Researcher: The target is the PH domain of sterol 3-beta-glucosyltransferase from Leptosphaeria maculans.

Target sequence: DVSKTGYLSKRGRSKHNRYWFILRGDVLAYYTNPAELYFPRNRINLQYAISAEVLEPKRKGDEETSFVVTTDERTYQFKADSVASAREWVKSIQKVIF

Starting nanobody, numbered sequentially along the chain: QVQLQESGGGLVQAGGSLRLSCAASGTTLSNAIMGWYRQAPGKQREWVAGIIIDDTTYYADFVKGRFTISRDNAKNTVFLQMNSLKPEDTAVYYCNRPGLYRNRGYDPWGKGTQVTVSS

In silico complex, binder last:
């Protein structure tokens, strides 16, 4: 069952890229186009996730719209469209970790 | 530098209660998963309870409604209220913020606080 969907910007090697994310069970899949859900761009397996947290902004006064998900293999960074969205994504992923 | 300091342990008779505290410095606990863990001599550390960003709480089966985790963000402190204690609860108790230093090869474990439950 799908527990959350929406756009997030995921940090890549050189820039952030905007994808449509679907959280289903312990898998966070993402797609370049929400109208074409045949083949995800990639999947993040949250079975081994350790944490999800809202990040403190680099500059004082900036909004807390970024969050990080840490797994046993790597750390993923995302940016949501609002502070509320970031917190809701973090909450949803924290619930998967438990 | 992040420091987590546990306190509130002690010697208590079976059936008694203790309240453990975990005070944090060098980091803010309000957005993090926080957990309580315990380790008895010769055993691996095991998870006891957790609390997440919206204060939803989670518990290991062996506590069976006896323990309550909570958080006071103004004090940057996490608590574990332990009721109906059993000798099997005897252990050093630790609080922890999972994943904080994963890339550096350590978790920020404190010294813990000893809980000893006599029969």
């Amino acid at each position: 069952d799908v527990s959350k969907t929406g756009y997030l910007s995921k940090r890549g090697r050189s820039k952030h890229n905007r994808y449509w994310f679907i959280l289903r069970g312990d898998v966070l899949a993402y797609y370049t186009n929400p109208a074409e859900l045949y083949f995800p761009r990639n999947r993040i397996n949250l079975q081994y996730a350790i944490s999800a947290e809202v990040l403190e902004p680099k500059r004082k006064g900036d909004e807390e719209t970024s969050f990080v998900v840490t797994t046993d293999e790597r750390t993923y960074q995302f940016k949501a469209d609002s502070v509320a969205s970031a917190r809701e994504w973090v909450k949803s992923i924290q619930k998967v970790i438990f | 530098q992040v420091q987590l300091q546990e306190s509130g342990g002690g010697l208590v008779q079976a059936g008694g209660s203790l309240r453990l505290s975990c005070a944090a410095s060098g980091t803010t606990l309000s957005n993090a998963i926080m957990g309580w863990y315990r380790q008895a001599p010769g055993k691996q550390r095991e998870w006891v309870a957790g609390i997440i960003i919206d204060d939803t709480t989670y518990y290991a089966d062996f506590v069976k409604g006896r323990f309550t985790i909570s958080r006071d963000n103004a004090k940057n402190t996490v608590f574990l209220q332990m009721n109906s204690l059993k000798p099997e609860d005897t252990a050093v108790y630790y609080c922890n913020r999972p994943g904080l230093y994963r890339n550096r090869g350590y978790d920020p474990w404190g010294k813990g606080t000893q809980v000893t439950v006599s029969s």

Modeller: Every structure and binding effect discussed here is inferred by computation rather than observed.

Researcher: Assume N103G is introduced in the binder's CDR3. Is binding predicted to drop?

Modeller: Yes, sharply. Asn103 only grazes target Thr75, yet with glycine no reliable pose emerges. So light a contact hardly explains the loss, though glycine may make the loop too flexible. The starting design remains the current lead.

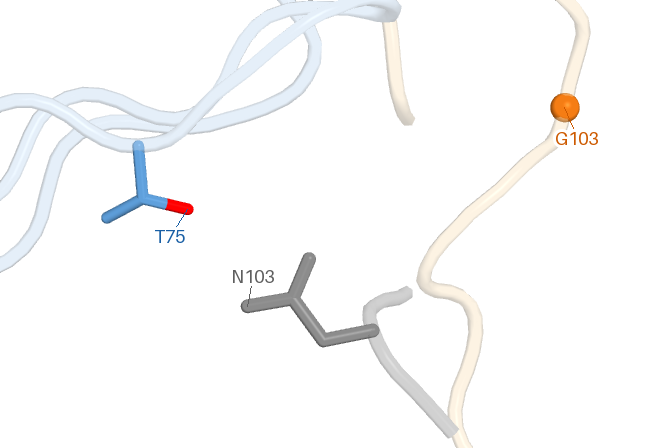
N103G laid onto the earlier pose near target Thr75, with the old side chain gray, the new residue orange and target residues blue. Each close-up shows one of several predicted models, with close polar atoms joined by dashes; a bond that most other predictions lack is treated as absent in the text.

Researcher: Would Y58H, in CDR2, be expected to raise or lower binding?

Modeller: Lower it greatly, most likely. Tyr58 rests against target Phe98, while the histidine variant has no dependable placement. A smaller, more polar ring may be a poorer partner for phenylalanine.

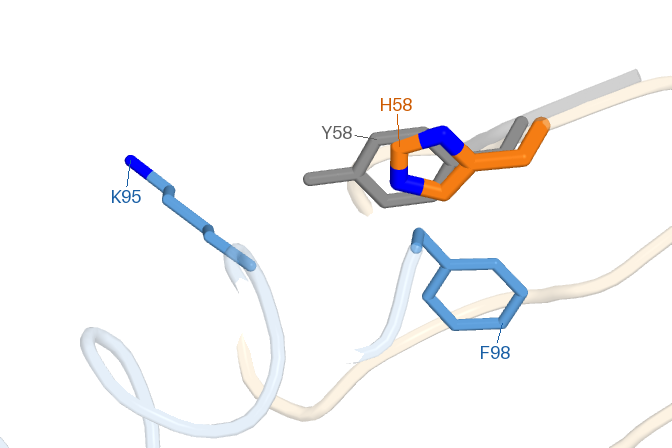
Y58H with target Lys95 and Phe98.

Researcher: True or false: I53V, also in CDR2, would outperform the current lead.

Modeller: False, it is predicted to underperform badly. Ile53 nestles against Arg87, Val90, Lys91 and Gln94 on the target's helix, and its backbone hydrogen-bonds to Gln94. Valine yields no convincing complex, perhaps because, one carbon shorter, it underfills that site.

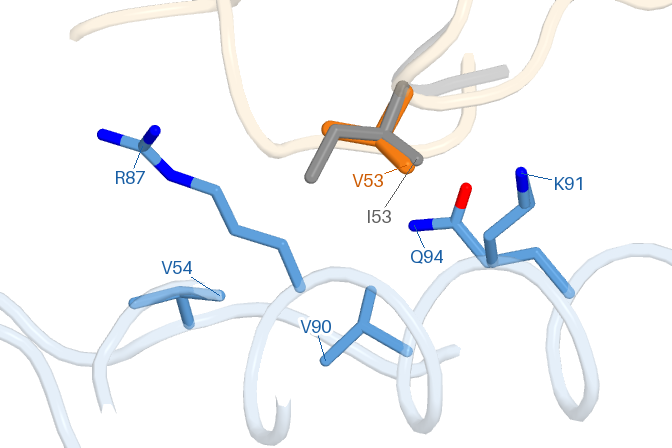
I53V among target Val54, Arg87, Val90, Lys91 and Gln94.

Researcher: If we swap in R102K in CDR3, does the binder hold on any differently?

Modeller: Yes, it is predicted to lose much of its hold. Arg102 lies against target Ile50 and Asp72 and hydrogen-bonds to the Asp72 backbone. Lysine keeps the charge but gives no trustworthy pose, suggesting that arginine's reach and flat, hydrogen-bonding tip matter.

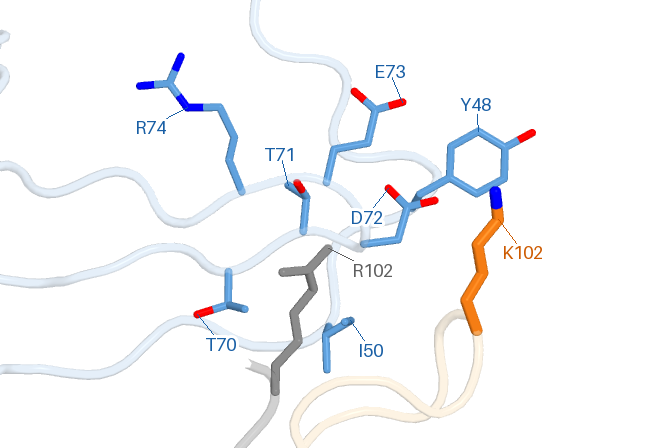
R102K laid onto the earlier pose, near target Ile50, Thr70 and Asp72.

Researcher: Give a verdict on Y58L: tighter, looser or the same?

Modeller: Looser, by prediction. Leucine keeps tyrosine's contact with target Phe98 and also meets Lys95, but the pose shifts. In CDR1, binder Asn31 loses its contact with target Val54 and its backbone hydrogen bond to Gln94. Changing the shape beside Phe98 seems to disturb distant contacts.

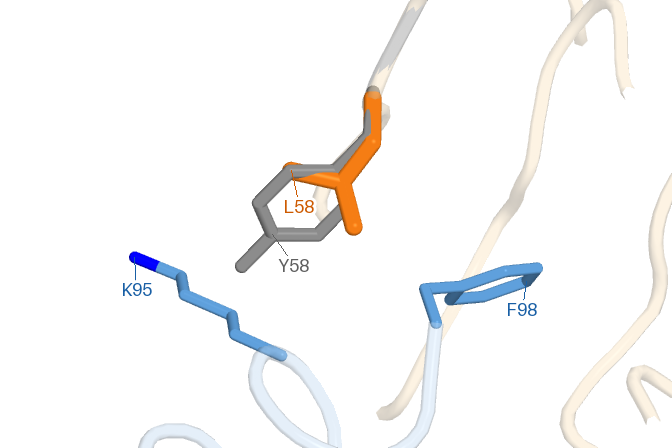
Y58L near target Lys95 and Phe98, with the old binder laid onto the new pose.

Researcher: Assume T56D is introduced in CDR2. Is binding predicted to drop?

Modeller: Yes, it is. Thr56 just brushes target Lys95, whereas aspartate forms a salt bridge with it, and binder Asp54 gains bridges to target Arg87 and Lys91. However, binder Arg102 loses its hold on target Ile50 and Asp72. Acid suits this basic helix, but the gain apparently fails to offset the loss at CDR3.

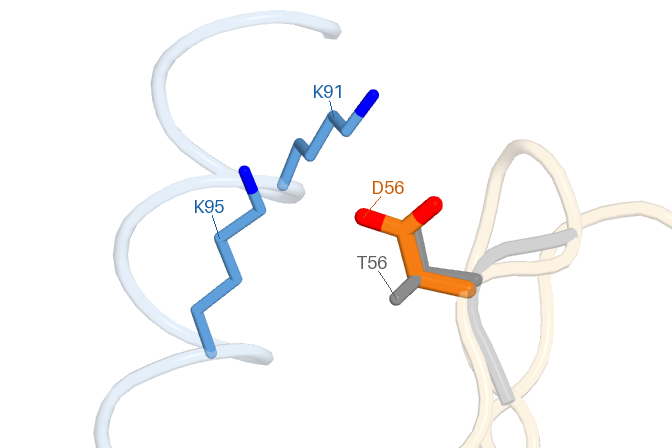
T56D with target Lys91 and Lys95.

Researcher: Would R102N be expected to raise or lower binding?

Modeller: Lower it steeply, most likely, with no credible pose. Asparagine can hydrogen-bond, but it is neutral and probably too short to reproduce arginine's contacts with target Ile50 and Asp72.

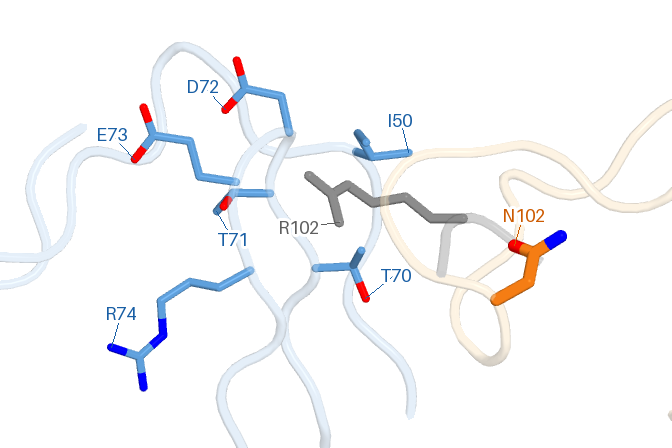
R102N laid onto the earlier pose, near target Ile50, Thr70 and Asp72.

Researcher: True or false: R97G, in CDR3, would outperform the current lead.

Modeller: False, it is predicted to fall far behind. Arg97 forms a salt bridge with Glu53 on a target strand, and the glycine variant finds no reliable placement. Glycine removes the whole side chain and frees the backbone, so the loss cannot simply be blamed on charge.

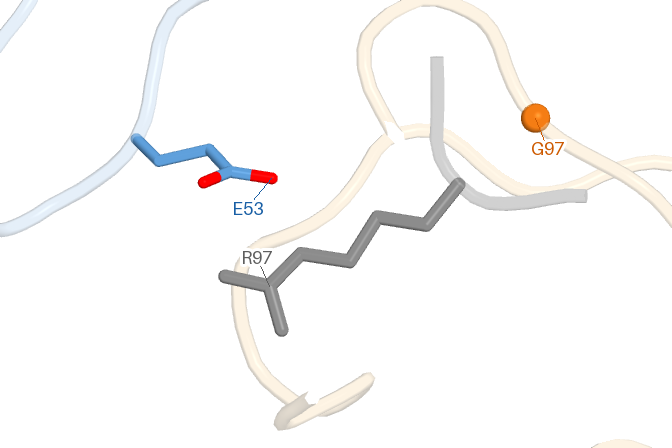
R97G with target Glu53.

Researcher: If we swap in D54Y in CDR2, does the binder hold on any differently?

Modeller: Yes, its predicted hold is far weaker. Asp54 sits against target Lys91, while tyrosine leaves the pose unresolved. A small acid plausibly suits this positively charged helix better than a bulky neutral ring.

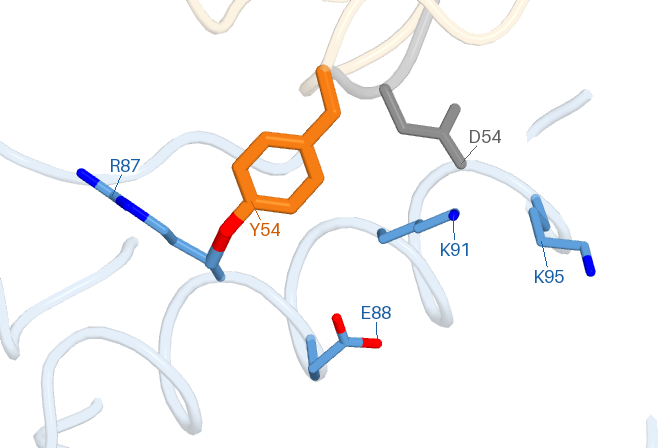
D54Y near target Arg87, Glu88, Lys91 and Lys95.

Researcher: Give a verdict on R97T: tighter, looser or the same?

Modeller: Tighter, by prediction, so this step gives a new current lead. The salt bridge to target Glu53 dwindles to a faint contact, but CDR1 gains hydrogen bonds. The backbone of binder Thr28 bonds to target Glu56. Binder Asn31 gives up its backbone bond to target Gln94, pairs backbone to backbone with Val54 and bonds to Glu64. A compact side chain may let CDR1 settle against the strand while still giving support that glycine lacks.

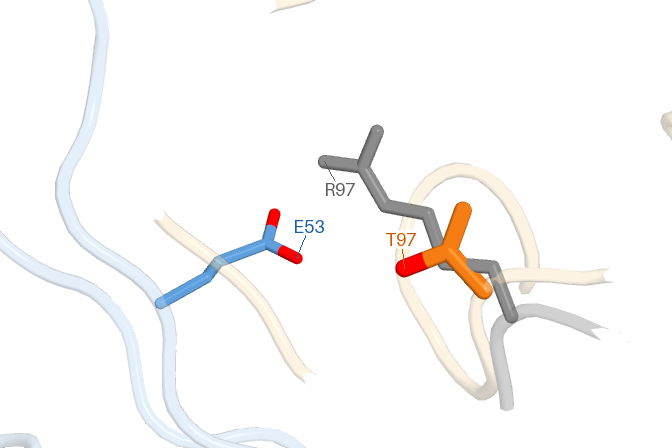
R97T with target Glu53.

Researcher: Assume Y58H is introduced now, alongside R97T. Is binding predicted to drop?

Modeller: Yes, though less severely than before. Like tyrosine, histidine contacts target Phe98, but its smaller, more polar ring probably does so less effectively. The current lead keeps Tyr58.

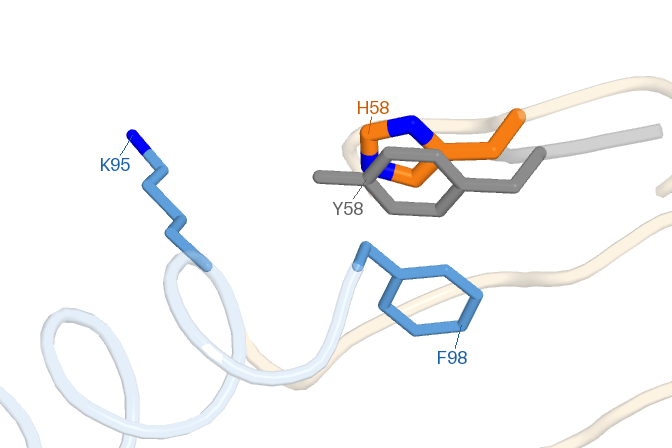
Y58H with target Lys95 and Phe98.

Researcher: Would I53Y be expected to raise or lower binding?

Modeller: Lower it a great deal, most likely. Isoleucine's snug fit against target Arg87, Val90, Lys91 and Gln94 gives way to no dependable pose. Tyrosine may overfill the site that valine seems to underfill.

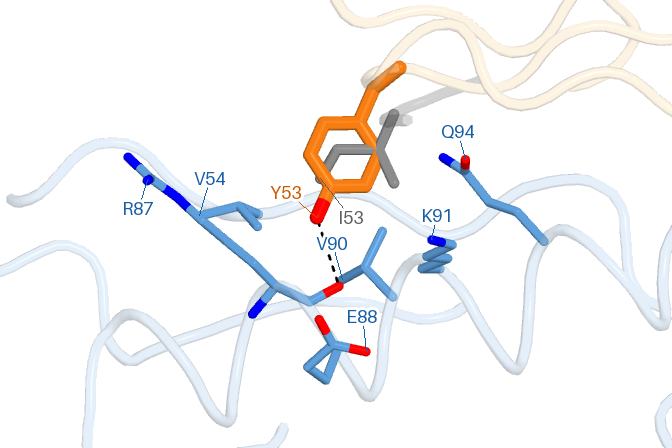
I53Y among target Val54, Arg87, Val90, Lys91 and Gln94.

Researcher: True or false: T56W would outperform the current lead.

Modeller: False, it is predicted to do much worse. Threonine only skims target Lys95, and tryptophan produces no convincing complex. Its bulk may crowd the helix, although the contacts alone do not establish that.

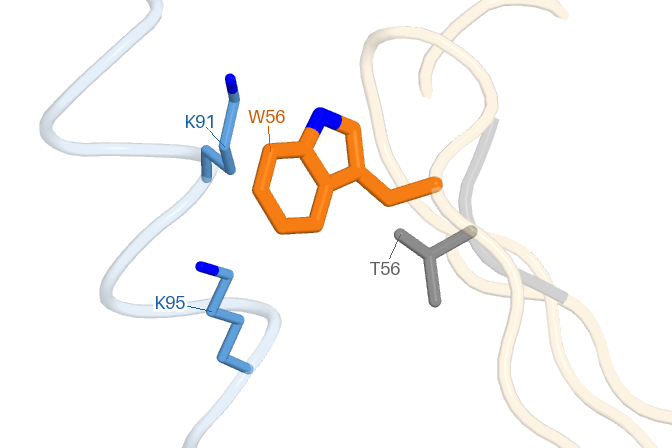
T56W near target Lys91 and Lys95.

Researcher: If we swap in T27I in CDR1, does the binder hold on any differently?

Modeller: Yes, it is predicted to hold on better, and it becomes the current lead, retaining R97T. Thr27 grazes target Glu56, while Ile27 grazes Glu53 instead. These faint contacts do not explain the gain; the more hydrophobic side chain might help CDR1 keep its shape.

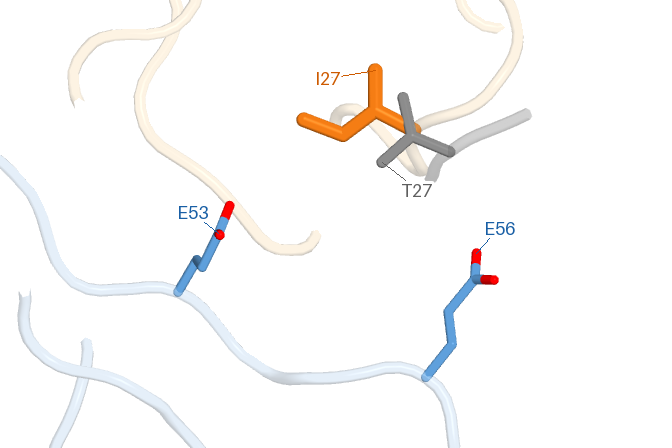
T27I near target Glu53 and Glu56.

Researcher: Give a verdict on Y58V: tighter, looser or the same?

Modeller: Much looser, by prediction. Valine still reaches target Phe98, but offers far less surface than tyrosine. Together with histidine and leucine, it suggests that this spot prefers a large aromatic ring.

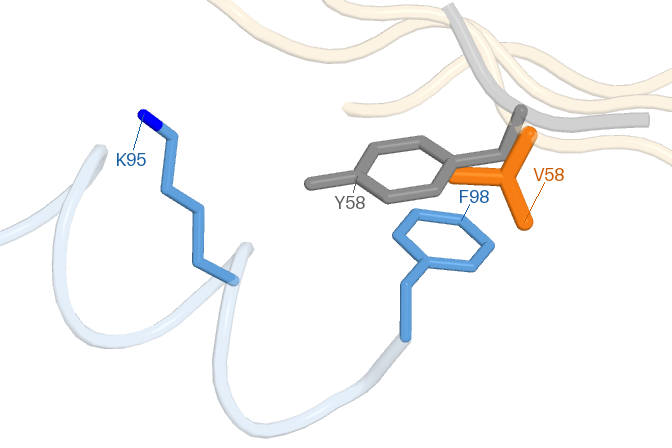
Y58V with target Lys95 and Phe98.

Researcher: Assume I53L is introduced. Is binding predicted to drop?

Modeller: Yes, heavily. Leucine keeps the contacts with target Arg87, Val90 and Lys91 and the backbone hydrogen bond to Gln94, but no longer nestles against Gln94. Since it matches isoleucine in size, the position of the branch appears to matter too.

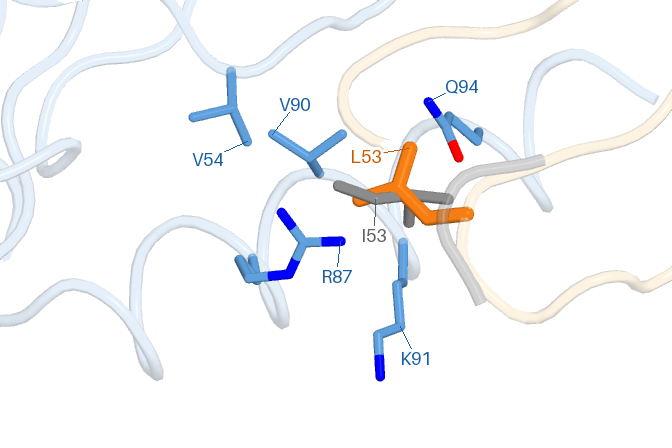
I53L among target Val54, Arg87, Val90, Lys91 and Gln94.

Researcher: Which design is best overall?

Modeller: The one carrying T27I and R97T. It is predicted to bind better than the start, with moderate confidence in the modelled interface.

Final sequence: QVQLQESGGGLVQAGGSLRLSCAASGITLSNAIMGWYRQAPGKQREWVAGIIIDDTTYYADFVKGRFTISRDNAKNTVFLQMNSLKPEDTAVYYCNTPGLYRNRGYDPWGKGTQVTVSS

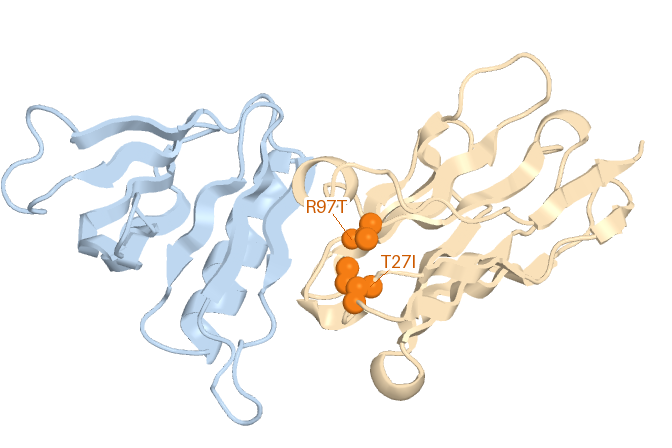
The whole final complex, with the target pale blue, the binder pale orange and the side chains that differ from the start as orange spheres.

Researcher: What does this target want from a binder?

Modeller: The predictions favor closely fitted hydrophobic side chains along the target's helix and at Phe98. Binder position 53 prefers isoleucine against target Arg87, Val90, Lys91 and Gln94. Position 58 prefers tyrosine, joining binder Ile33, Trp47 and Ile52 around target Phe98. Nearby, they favor a small acid at binder position 54, which meets target Lys91 and pairs with Lys95 in the final model, and threonine at 56.

On the target's strands and loops, they favor hydrogen bonding. Binder Asn31 pairs with the backbone of target Val54, Arg102 reaches the Asp72 backbone, and Asn103 ends up bonding to Thr70 and Thr75. Threonine is preferred at binder position 97 and isoleucine at 27, probably for indirect reasons.

They argue against glycine at binder positions 97 and 103, bulky rings at 53, 54 and 56, smaller residues at 58, and even conservative substitutions of Ile53 or Arg102. Nor do they reward salt bridges for their own sake: predicted binding falls when T56D adds them and rises when R97T gives one up.